The starting design was an antibody Fv modelled against a signal recognition particle subunit of the SRP19/SEC65 family from Methanobrevibacter sp.

Starting design: VH: QVQLQQPGAELVKPGASVKLSCKASGYTFTYYRLNWVKQRPGQGLEWIGNVVTYSGETNYNEKFKNKATLTVDTSSSTAYMQLSSLTSDDSAFYYCVRELGGRLGYWGQGTLVTVSA VL: EIVMTQAAPSVPVTPGESVSISCRSSKSLKISYGNTYLNWFLQRPGQSPQLLIYRLSNRFSGVPDRFSGSGSETAFTLRTSRVEAEDVGVYYCMQSLERPFTFGSGTKLELK

Target: MITIWPQYLNKNLTLKEGRKIAKEDAVKDPTLSDVERAVKRLGLKHSVQKEVSYPGKWYEKSGRILVEWEGTKLELIREVSSEIKQMRN

Modelled complex:
């Protein structure tokens, strides 16, 4: 199981704030619902944890998605971001 | 080493049905969609549809909606496509293809279906 | 559905040359976020297709760096430098922007 936080793909966050991919690969303000829908559209088995906060002083309960994945975590984040971009077209 | 194993050929009669198999190995079957693609000799490639392997949810090209039925058996890591009411237009190679986000990265070797009286 | 057009049915090439193969789509494959959903495949004689390029310019795993993809919203080019004998076959473009996924008719790369 790989954890995907919305912060990982957020164009409006710095790397220190939690973004894990380049800004050009990221999306503006992804929601938990955006991530969940993207993971579902990719055909990936997953579960949702709505009432949890991103580590390190984040006061918002953004939630996270747990994904069954056997590639690299970075690869998954990029694929989820690409899917959200396509969803928002 | 991702492998999608398909039988080489199927000879079938007009009006009959055939069920093509695609056995996956070298990866976790339920982690990727499987797609099916048709190629008639001398013609291009046509996307038939795909299946979400952990749930069985399908998406069909409208052209094939009444021709093809896609299923999976997760216990054997095998995908199936049934083709019904076969005609000579159904004579073709049929490939199964592992998909991630529209990337059709790993292809079976294809099954040649020949519809002949 | 999106129609993919490969106007040239074949392109002759001398080993060691560079060659370009063209493809057009009936609709823009580029989204507002900058991604372009155009893919390239090679089918060698007697083999199944293999993915070369996805999302316009990304080489798939194991694909030599002599292959590159480029293009605009509706016009696309696959380029291969220093053509080798193993590059002979039929090249297909495919759009993955929306379902159904659709392929061009193919362009055969032939040695002179």
């Amino acid at each position: 199981m790989i954890t995907i936080w919305p912060q990982y793909l957020n164009k409006n966050l710095t790397l220190k704030e939690g973004r894990k991919i380049a800004k050009e690969d990221a999306v503006k303000d992804p929601t938990l619902s955006d991530v969940e829908r993207a993971v579902k559209r990719l055909g990936l088995k997953h579960s949702v944890q709505k009432e949890v906060s991103y580590p390190g002083k984040w006061y918002e309960k953004s939630g996270r998605i747990l994904v069954e994945w056997e590639g690299t975590k970075l690869e998954l984040i990029r694929e989820v971001s690409s899917e959200i971009k396509q969803m928002r077209n | 080493q991702v492998q999608l194993q398909q039988p080489g050929a199927e000879l079938v009669k007009p009006g009959a049905s055939v069920k093509l198999s695609c056995k996956a190995s070298g990866y976790t079957f339920t982690y990727y969609r499987l797609n099916w693609v048709k190629q008639r000799p001398g013609q291009g490639l046509e996307w038939i549809g795909n299946v979400v392997t952990y749930s069985g949810e399908t998406n069909y090209n409208e052209k094939f909606k009444n021709k093809a039925t896609l299923t999976v058996d997760t216990s054997s890591s095998t995908a199936y496509m049934q083709l019904s009411s076969l005609t000579s237009d159904d004579s073709a190679f049929y490939y199964c293809v592992r998909e991630l986000g529209g990337r059709l990265g790993y292809w079976g070797q294809g099954t040649l279906v020949t519809v002949s009286a | 559905e999106i129609v993919m057009t490969q106007a040239a049915p074949s392109v002759p090439v001398t080993p060691g040359e560079s060659v370009s193969i063209s493809c057009r789509s009936s609709k823009s494959l580029k989204i507002s976020y900058g991604n372009t959903y155009l893919n390239w495949f090679l089918q060698r004689p007697g083999q199944s297709p293999q993915l070369l390029i996805y999302r316009l310019s990304n080489r798939f795993s194991g694909v030599p760096d002599r292959f590159s993809g480029s293009g605009s919203e509706t016009a696309f080019t696959l380029r291969t430098s220093r053509v080798e004998a193993e590059d002979v076959g039929v090249y297909y473009c495919m759009q993955s922007l929306e379902r159904p996924f659709t392929f061009g008719s193919g362009t055969k790369l032939e040695l002179k």

All structures were computed, and every change in binding described here is a prediction, not a measurement. Antibody residues carry H: or L: and are numbered sequentially along each chain; unprefixed residues are the target's.

The heavy chain covered the target loops around Gly43 and Trp69 and reached Glu75 and Glu79 with CDR-H3. The light chain followed the C-terminal helix from Glu79 past Ser82, Lys85 and Gln86 to the terminal Asn89. Each mutant was built on, and compared with, the best design so far.

The first mutant combined H:Thr28Trp and H:Tyr54Thr. The threonine had hydrogen-bonded to Glu70, and the tyrosine had lain across Gly43, Leu44 and Lys45. Predicted binding was much weaker, and both were dropped. The antibody could not be placed reliably, so loss of those contacts is only a possible explanation.

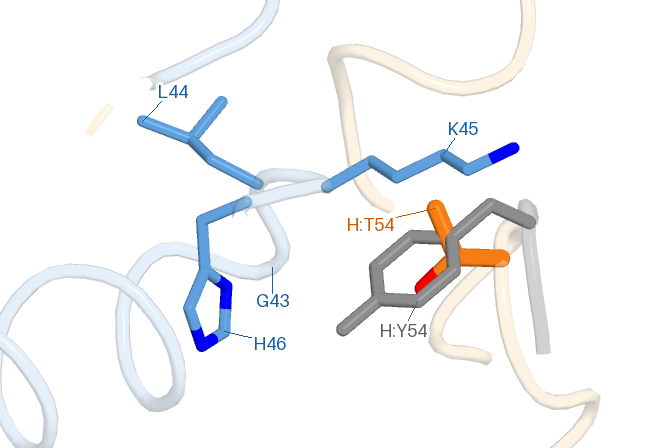
H:Tyr54Thr laid onto the earlier pose beside Gly43, Leu44 and Lys45, with the old side chain gray, the new one orange and target residues blue. The close-ups each come from a single predicted structure, whose polar contacts are dashed; some don't hold up in repeat predictions, and the text doesn't count them.

L:Ile31Val and L:Tyr33Gly changed CDR-L1, where the isoleucine had touched Lys85 and Asn89, and the tyrosine Lys85 and Arg88. This mutant ranked far higher and became the best design so far. L:Val31 added Gln86 to its contacts, and the L:Gly33 backbone hydrogen-bonded to Lys85. Smaller side chains may have let the loop settle against the helix end.

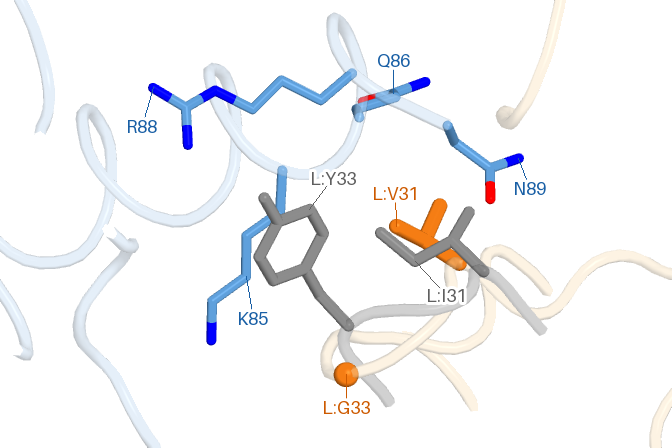
L:Ile31Val and L:Tyr33Gly with Lys85, Gln86, Arg88 and Asn89.

H:Tyr31Val replaced a ring spanning Glu68, Trp69 and Glu70, while H:Val52Ile enlarged a residue resting on Gly43. The predicted effect was positive, and both were carried forward. H:Val31 touched only Trp69, and H:Ile52 stayed on Gly43. H:Tyr32 now met Trp69 too, perhaps given room by its smaller neighbour, and H:Arg103 regained a salt bridge to Glu75 lost in the previous step.

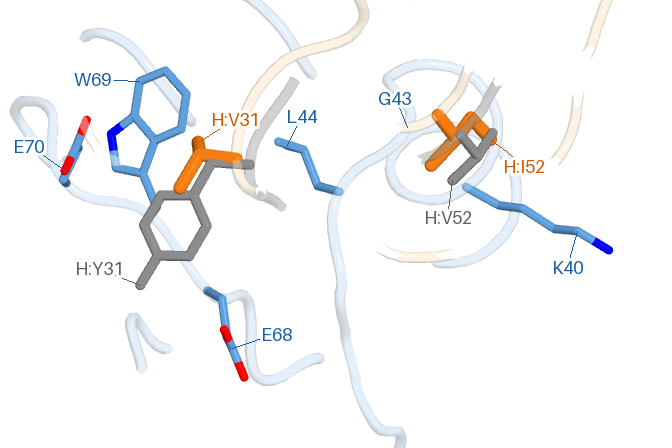
H:Tyr31Val and H:Val52Ile with Gly43, Glu68, Trp69 and Glu70.

Next came H:Arg33Leu, L:Tyr37Leu and L:Leu97Ser. The arginine had hydrogen-bonded to the Arg41 backbone, the tyrosine to Ser82, and the leucine's backbone to Gln86. The mutant ranked far lower and was discarded. L:Ser97 kept its backbone bond, but H:Leu33 and L:Leu37 merely rested against Gly43 and Gln86, respectively. Leucine side chains cannot hydrogen-bond, which probably mattered at Ser82.

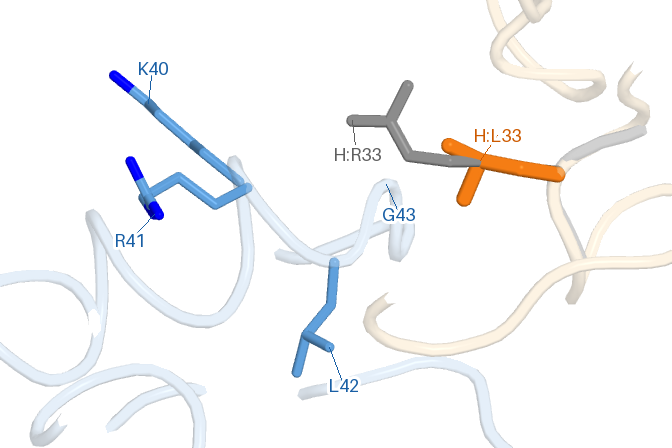
H:Arg33Leu beside Arg41, Leu42 and Gly43.

H:Tyr27Trp, H:Arg33Pro and L:Leu97Met altered residues that had, in turn, grazed Glu70, bonded to the Arg41 backbone and bonded to Gln86. Together they were predicted to strengthen binding and were kept. H:Trp27 and L:Met97 behaved like their predecessors, while H:Pro33 only brushed Leu42 and Gly43. H:Val31 reached Glu70 and H:Tyr32 bonded to its backbone, suggesting that a reshaped CDR-H1 outweighed the lost Arg41 bond.

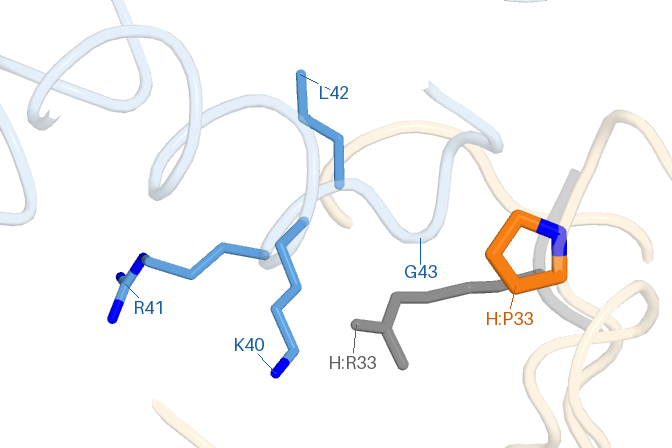
H:Arg33Pro beside Arg41, Leu42 and Gly43.

H:Tyr54Asp removed a ring from Leu44 and Lys45, and H:Arg103Lys exchanged a salt-bridge partner of Glu79. The predicted effect was strongly negative, so neither was retained. The lysine preserved the bridge, whereas the aspartate touched only Lys45. A short, charged side chain was probably a poor cover for hydrophobic Leu44.

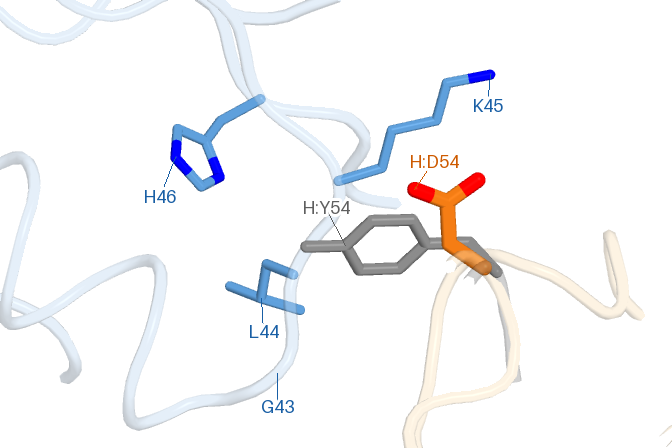
H:Tyr54Asp beside Leu44 and Lys45.

H:Thr28Ile, H:Pro33Phe and L:Arg99Lys replaced a hydrogen-bond partner of Glu70, a residue skimming Leu42 and Gly43, and one just reaching Arg41. Predicted binding was much weaker, and the set was rejected. H:Ile28 held Glu70 without the side-chain bond, H:Phe33 pressed on Leu42 and Gly43, and L:Lys99 found no lasting partner. H:Val31 and H:Tyr32 both left Trp69, possibly displaced by the added bulk.

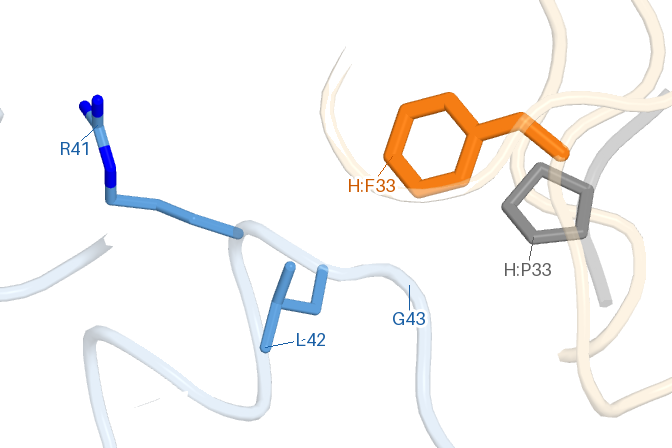
H:Pro33Phe beside Arg41, Leu42 and Gly43.

Another mutant carried H:Val31Ile, L:Gly34Ala and L:Tyr37Phe. The valine had sat on Trp69 and Glu70, the glycine near Lys85, and the tyrosine on Ser82 and Gln86. It ranked far lower and was set aside. H:Ile31 kept the valine's contacts, and L:Ala34 made no steady ones. L:Phe37 still met Gln86 but lacked the hydroxyl that bonded to Ser82, a plausible part of the cost.

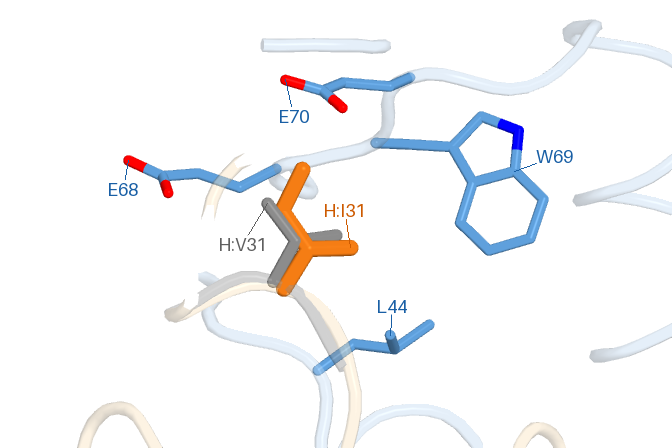
H:Val31Ile beside Glu68, Trp69 and Glu70.

H:Tyr32Arg and H:Leu100Pro changed residues lying against Trp69; the tyrosine had also held Glu70, and the leucine Glu79. The pair was predicted to weaken binding greatly and was dropped. H:Arg32 retained Trp69 and the bond to the Glu70 backbone, while H:Pro100 touched Leu42 and Trp69. H:Arg103 lost its Glu79 bridge, so proline may have bent CDR-H3 away from that glutamate.

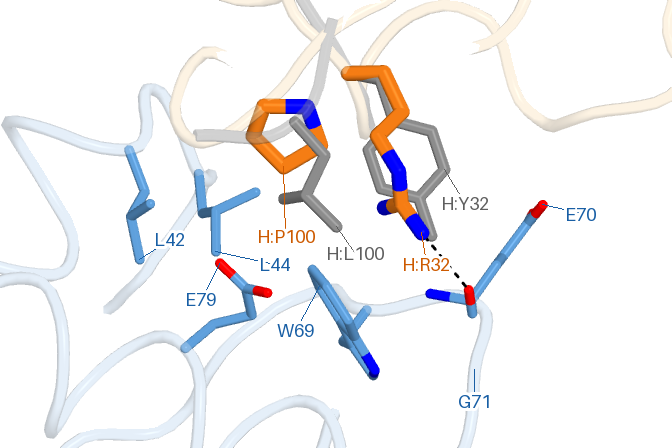
H:Tyr32Arg and H:Leu100Pro with Leu42, Trp69, Glu70 and Glu79.

L:Ser32Leu and L:Asn35His involved a serine whose backbone bonded to Asn89 and an asparagine bonded to Ser82. Predicted binding was essentially unchanged, and the best design so far stood. Both bonds survived, although L:Tyr37 lost its own to Ser82. The tolerance may reflect that leucine offers the same backbone and that histidine can hydrogen-bond much like asparagine.

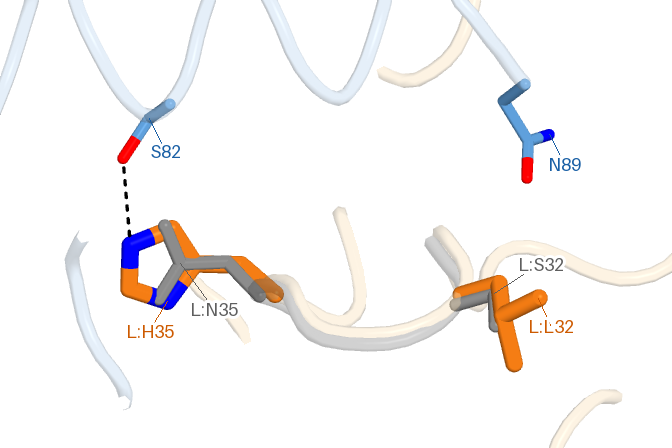
L:Ser32Leu and L:Asn35His with Ser82 and Asn89.

H:Gly101Phe added a ring where glycine had scarcely reached Leu42, and H:Arg103Asn replaced the arginine paired with Glu79. The mutant ranked lower and was not kept. H:Phe101 nestled among Leu42, Trp69, Glu75, Leu76 and Glu79, but H:Asn103 had no stable contact, and CDR-H1 lost bonds to Glu70. The new packing apparently could not repay these polar losses.

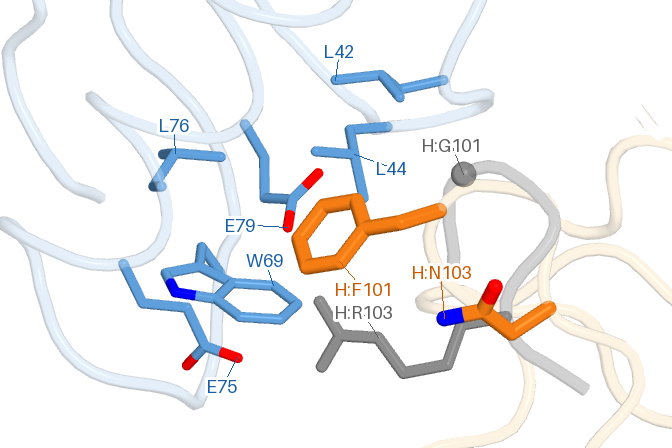
H:Gly101Phe and H:Arg103Asn with Leu42, Trp69, Glu75, Leu76 and Glu79.

L:Val31Arg and L:Met97Val followed. The original valine had touched Lys85, Gln86 and Asn89, and the methionine's backbone had bonded to Gln86. Their predicted effect was negative, and both were discarded. L:Val97 kept that bond, and L:Arg31 bonded to Asn89 and the Gln86 backbone. However, L:Ser32 and L:Gly33 lost their backbone bonds to the target, as though the long arginine had shifted the loop.

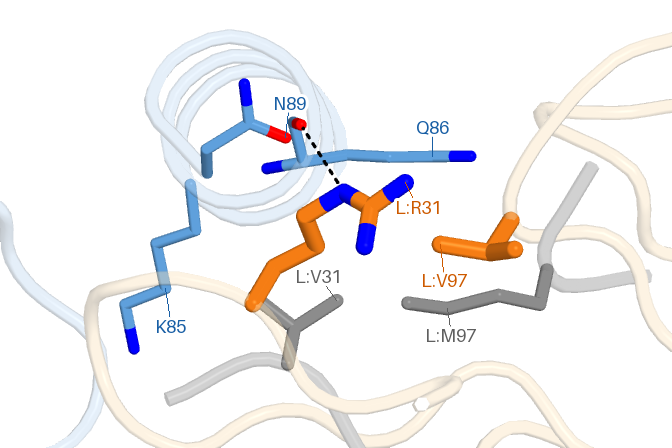
L:Val31Arg and L:Met97Val with Lys85, Gln86 and Asn89.

H:Thr30Ser and L:Gly34Ile, at positions in marginal contact with Glu68 and Lys85 respectively, were combined with L:Met97Gln at the backbone bond to Gln86. Predicted binding was far weaker, and none was retained. H:Ser30 bonded to Glu68, L:Gln97 kept its bond, and L:Ile34 met Asp25, Ser82 and Lys85. Yet H:Val31 left Trp69 and Glu70, and H:Leu100 left Glu79, perhaps because the isoleucine tilted the antibody.

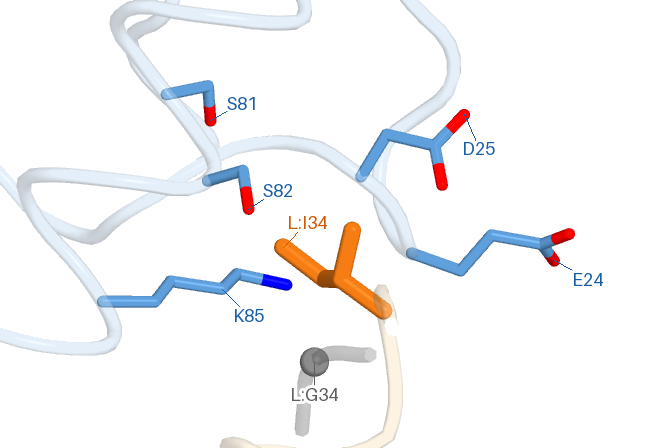
L:Gly34Ile beside Asp25, Ser82 and Lys85.

H:Tyr54Thr, L:Ser32Gln and L:Tyr37Ile changed the ring over Leu44 and Lys45, the serine at Asn89, and the ring engaging Ser82 and Gln86. This combination ranked far lower and was rejected. No dependable model of the complex emerged, leaving the new contacts unknown; removing both tyrosines was a plausible cause.

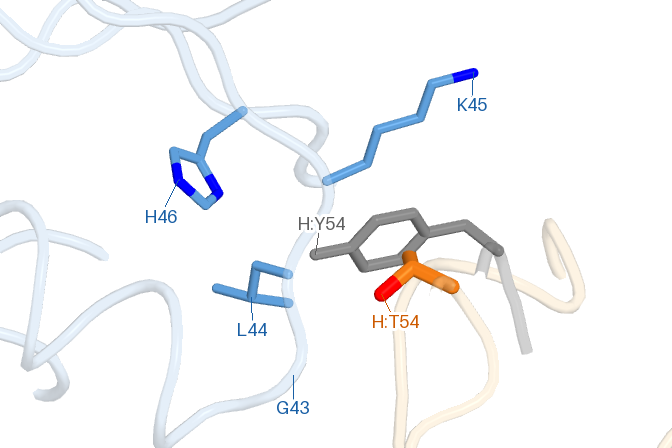
H:Tyr54Thr beside Gly43, Leu44 and Lys45.

The next mutations were H:Val31Phe at Trp69 and Glu70, H:Ile52Asn at Gly43, and L:Ser32Asp at Asn89. They were predicted to weaken binding and were dropped. H:Phe31 additionally reached Glu68 and H:Asn52 stayed on Gly43, but L:Asp32 lost the backbone bond to Asn89. H:Tyr32 came off Trp69 and Glu70, consistent with crowding by the neighbouring ring.

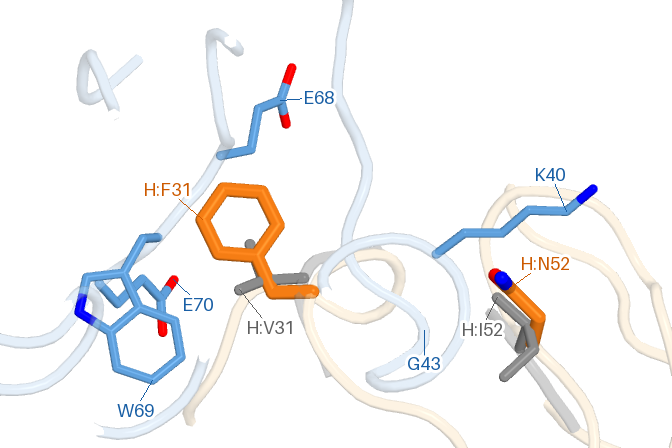
H:Val31Phe and H:Ile52Asn with Gly43, Glu68, Trp69 and Glu70.

H:Val31His, L:Val31Asn and L:Tyr37Arg replaced the valine on Trp69 and Glu70, the valine on Lys85, Gln86 and Asn89, and the tyrosine on Ser82 and Gln86. A strongly negative predicted effect ruled them out. H:His31 bonded to Glu68 but left Trp69, and L:Asn31 left Lys85. L:Arg37 bridged to Glu83 and bonded to Gln86, giving up Ser82. The new polar links seemingly could not offset these losses and the departure of H:Tyr32 from Trp69 and Glu70.

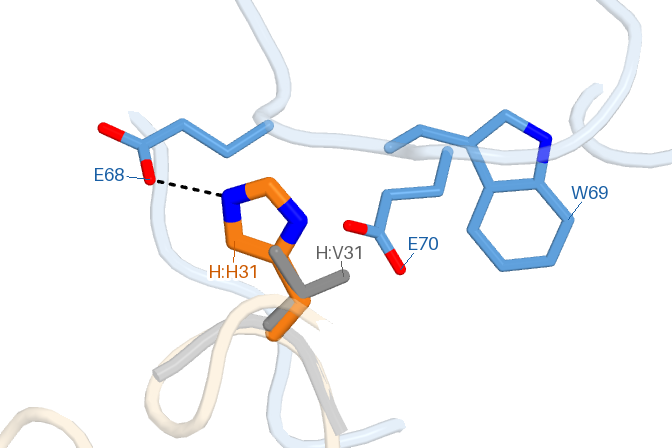
H:Val31His beside Glu68, Trp69 and Glu70.

H:Pro33Met lengthened a residue hovering by Leu42 and Gly43, while L:Val31Ser shrank one touching Lys85, Gln86 and Asn89. Predicted binding was weaker, so neither was kept. H:Met33 lay against Leu42 and Gly43, but L:Ser31 retained only Asn89. The lost bonds from H:Tyr32 to Glu70 and from L:Gly33 to Lys85 suggested that both loops sat less well.

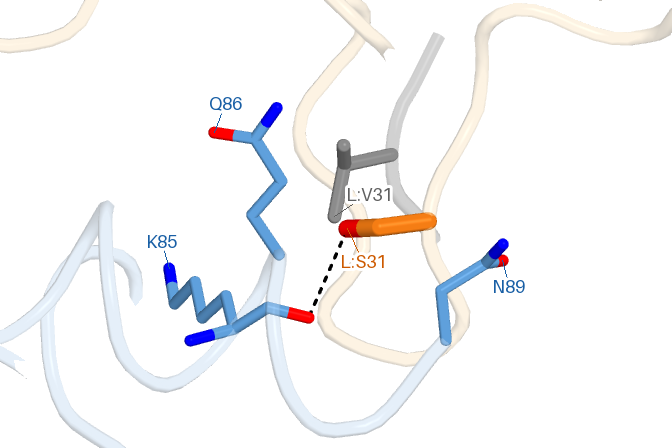
L:Val31Ser beside Lys85, Gln86 and Asn89.

H:Ile52Tyr and L:Val31Pro changed the isoleucine on Gly43 and the valine on Lys85, Gln86 and Asn89. The mutant ranked lower and was discarded. Both positions kept their contacts, and H:Tyr52 added bonds to the Lys40 and Arg41 backbones. These contacts did not explain the result, though bonds lost from H:Tyr32 to Glu70 and from L:Ser32 to Asn89 may have contributed.

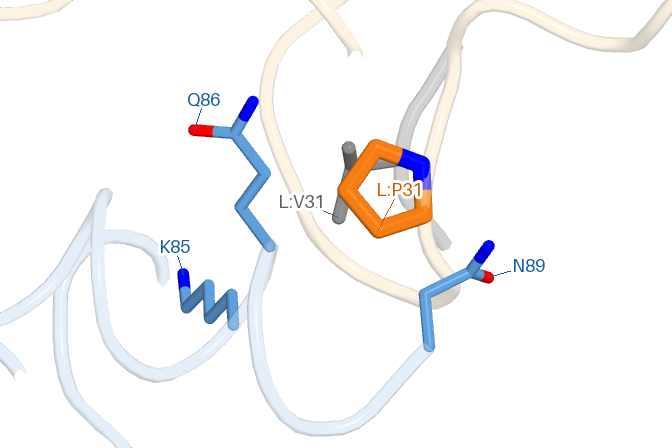
L:Val31Pro beside Lys85, Gln86 and Asn89.

The best design overall carried H:Tyr27Trp, H:Tyr31Val, H:Arg33Pro, H:Val52Ile, L:Ile31Val, L:Tyr33Gly and L:Leu97Met. It ranked far higher than the start, and its interface was predicted with confidence.

Final design: VH: QVQLQQPGAELVKPGASVKLSCKASGWTFTVYPLNWVKQRPGQGLEWIGNVITYSGETNYNEKFKNKATLTVDTSSSTAYMQLSSLTSDDSAFYYCVRELGGRLGYWGQGTLVTVSA VL: EIVMTQAAPSVPVTPGESVSISCRSSKSLKVSGGNTYLNWFLQRPGQSPQLLIYRLSNRFSGVPDRFSGSGSETAFTLRTSRVEAEDVGVYYCMQSMERPFTFGSGTKLELK

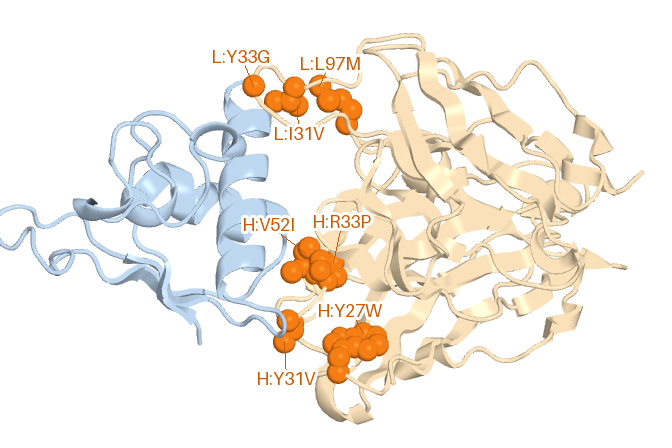
The final complex, with the target pale blue, the antibody pale orange and side chains that differ from the start as orange spheres.

Because mutations always came in groups, preferences at single positions remain inferences. At Trp69 and Glu70, the predictions favored a hydrogen-bonding H:Thr28, a small hydrophobic H:Val31 and an aromatic H:Tyr32, followed by the compact H:Pro33. From Gly43 to Lys45, they favored aliphatic H:Ile52 and the ring of H:Tyr54. Glu79 was best served by the positive charges of H:Arg103 and L:Arg55, with hydrophobic H:Leu100 spanning across to Trp69.

Toward the helix end, the predictions favored a small nonpolar L:Val31, glycines at L:33 and L:34, and hydrogen bonds to Ser82 from L:Asn35 and L:Tyr37. L:Ser32 and L:Met97 bonded through their backbones, so their side chains may matter less. The changes to avoid were replacing H:Tyr54 or L:Tyr37, which always accompanied much weaker predicted binding, and adding bulk at H:31, H:33 or L:34. New contacts repeatedly failed to improve the ranking when neighbouring residues lost their hold on Trp69, Glu70 or the helix end.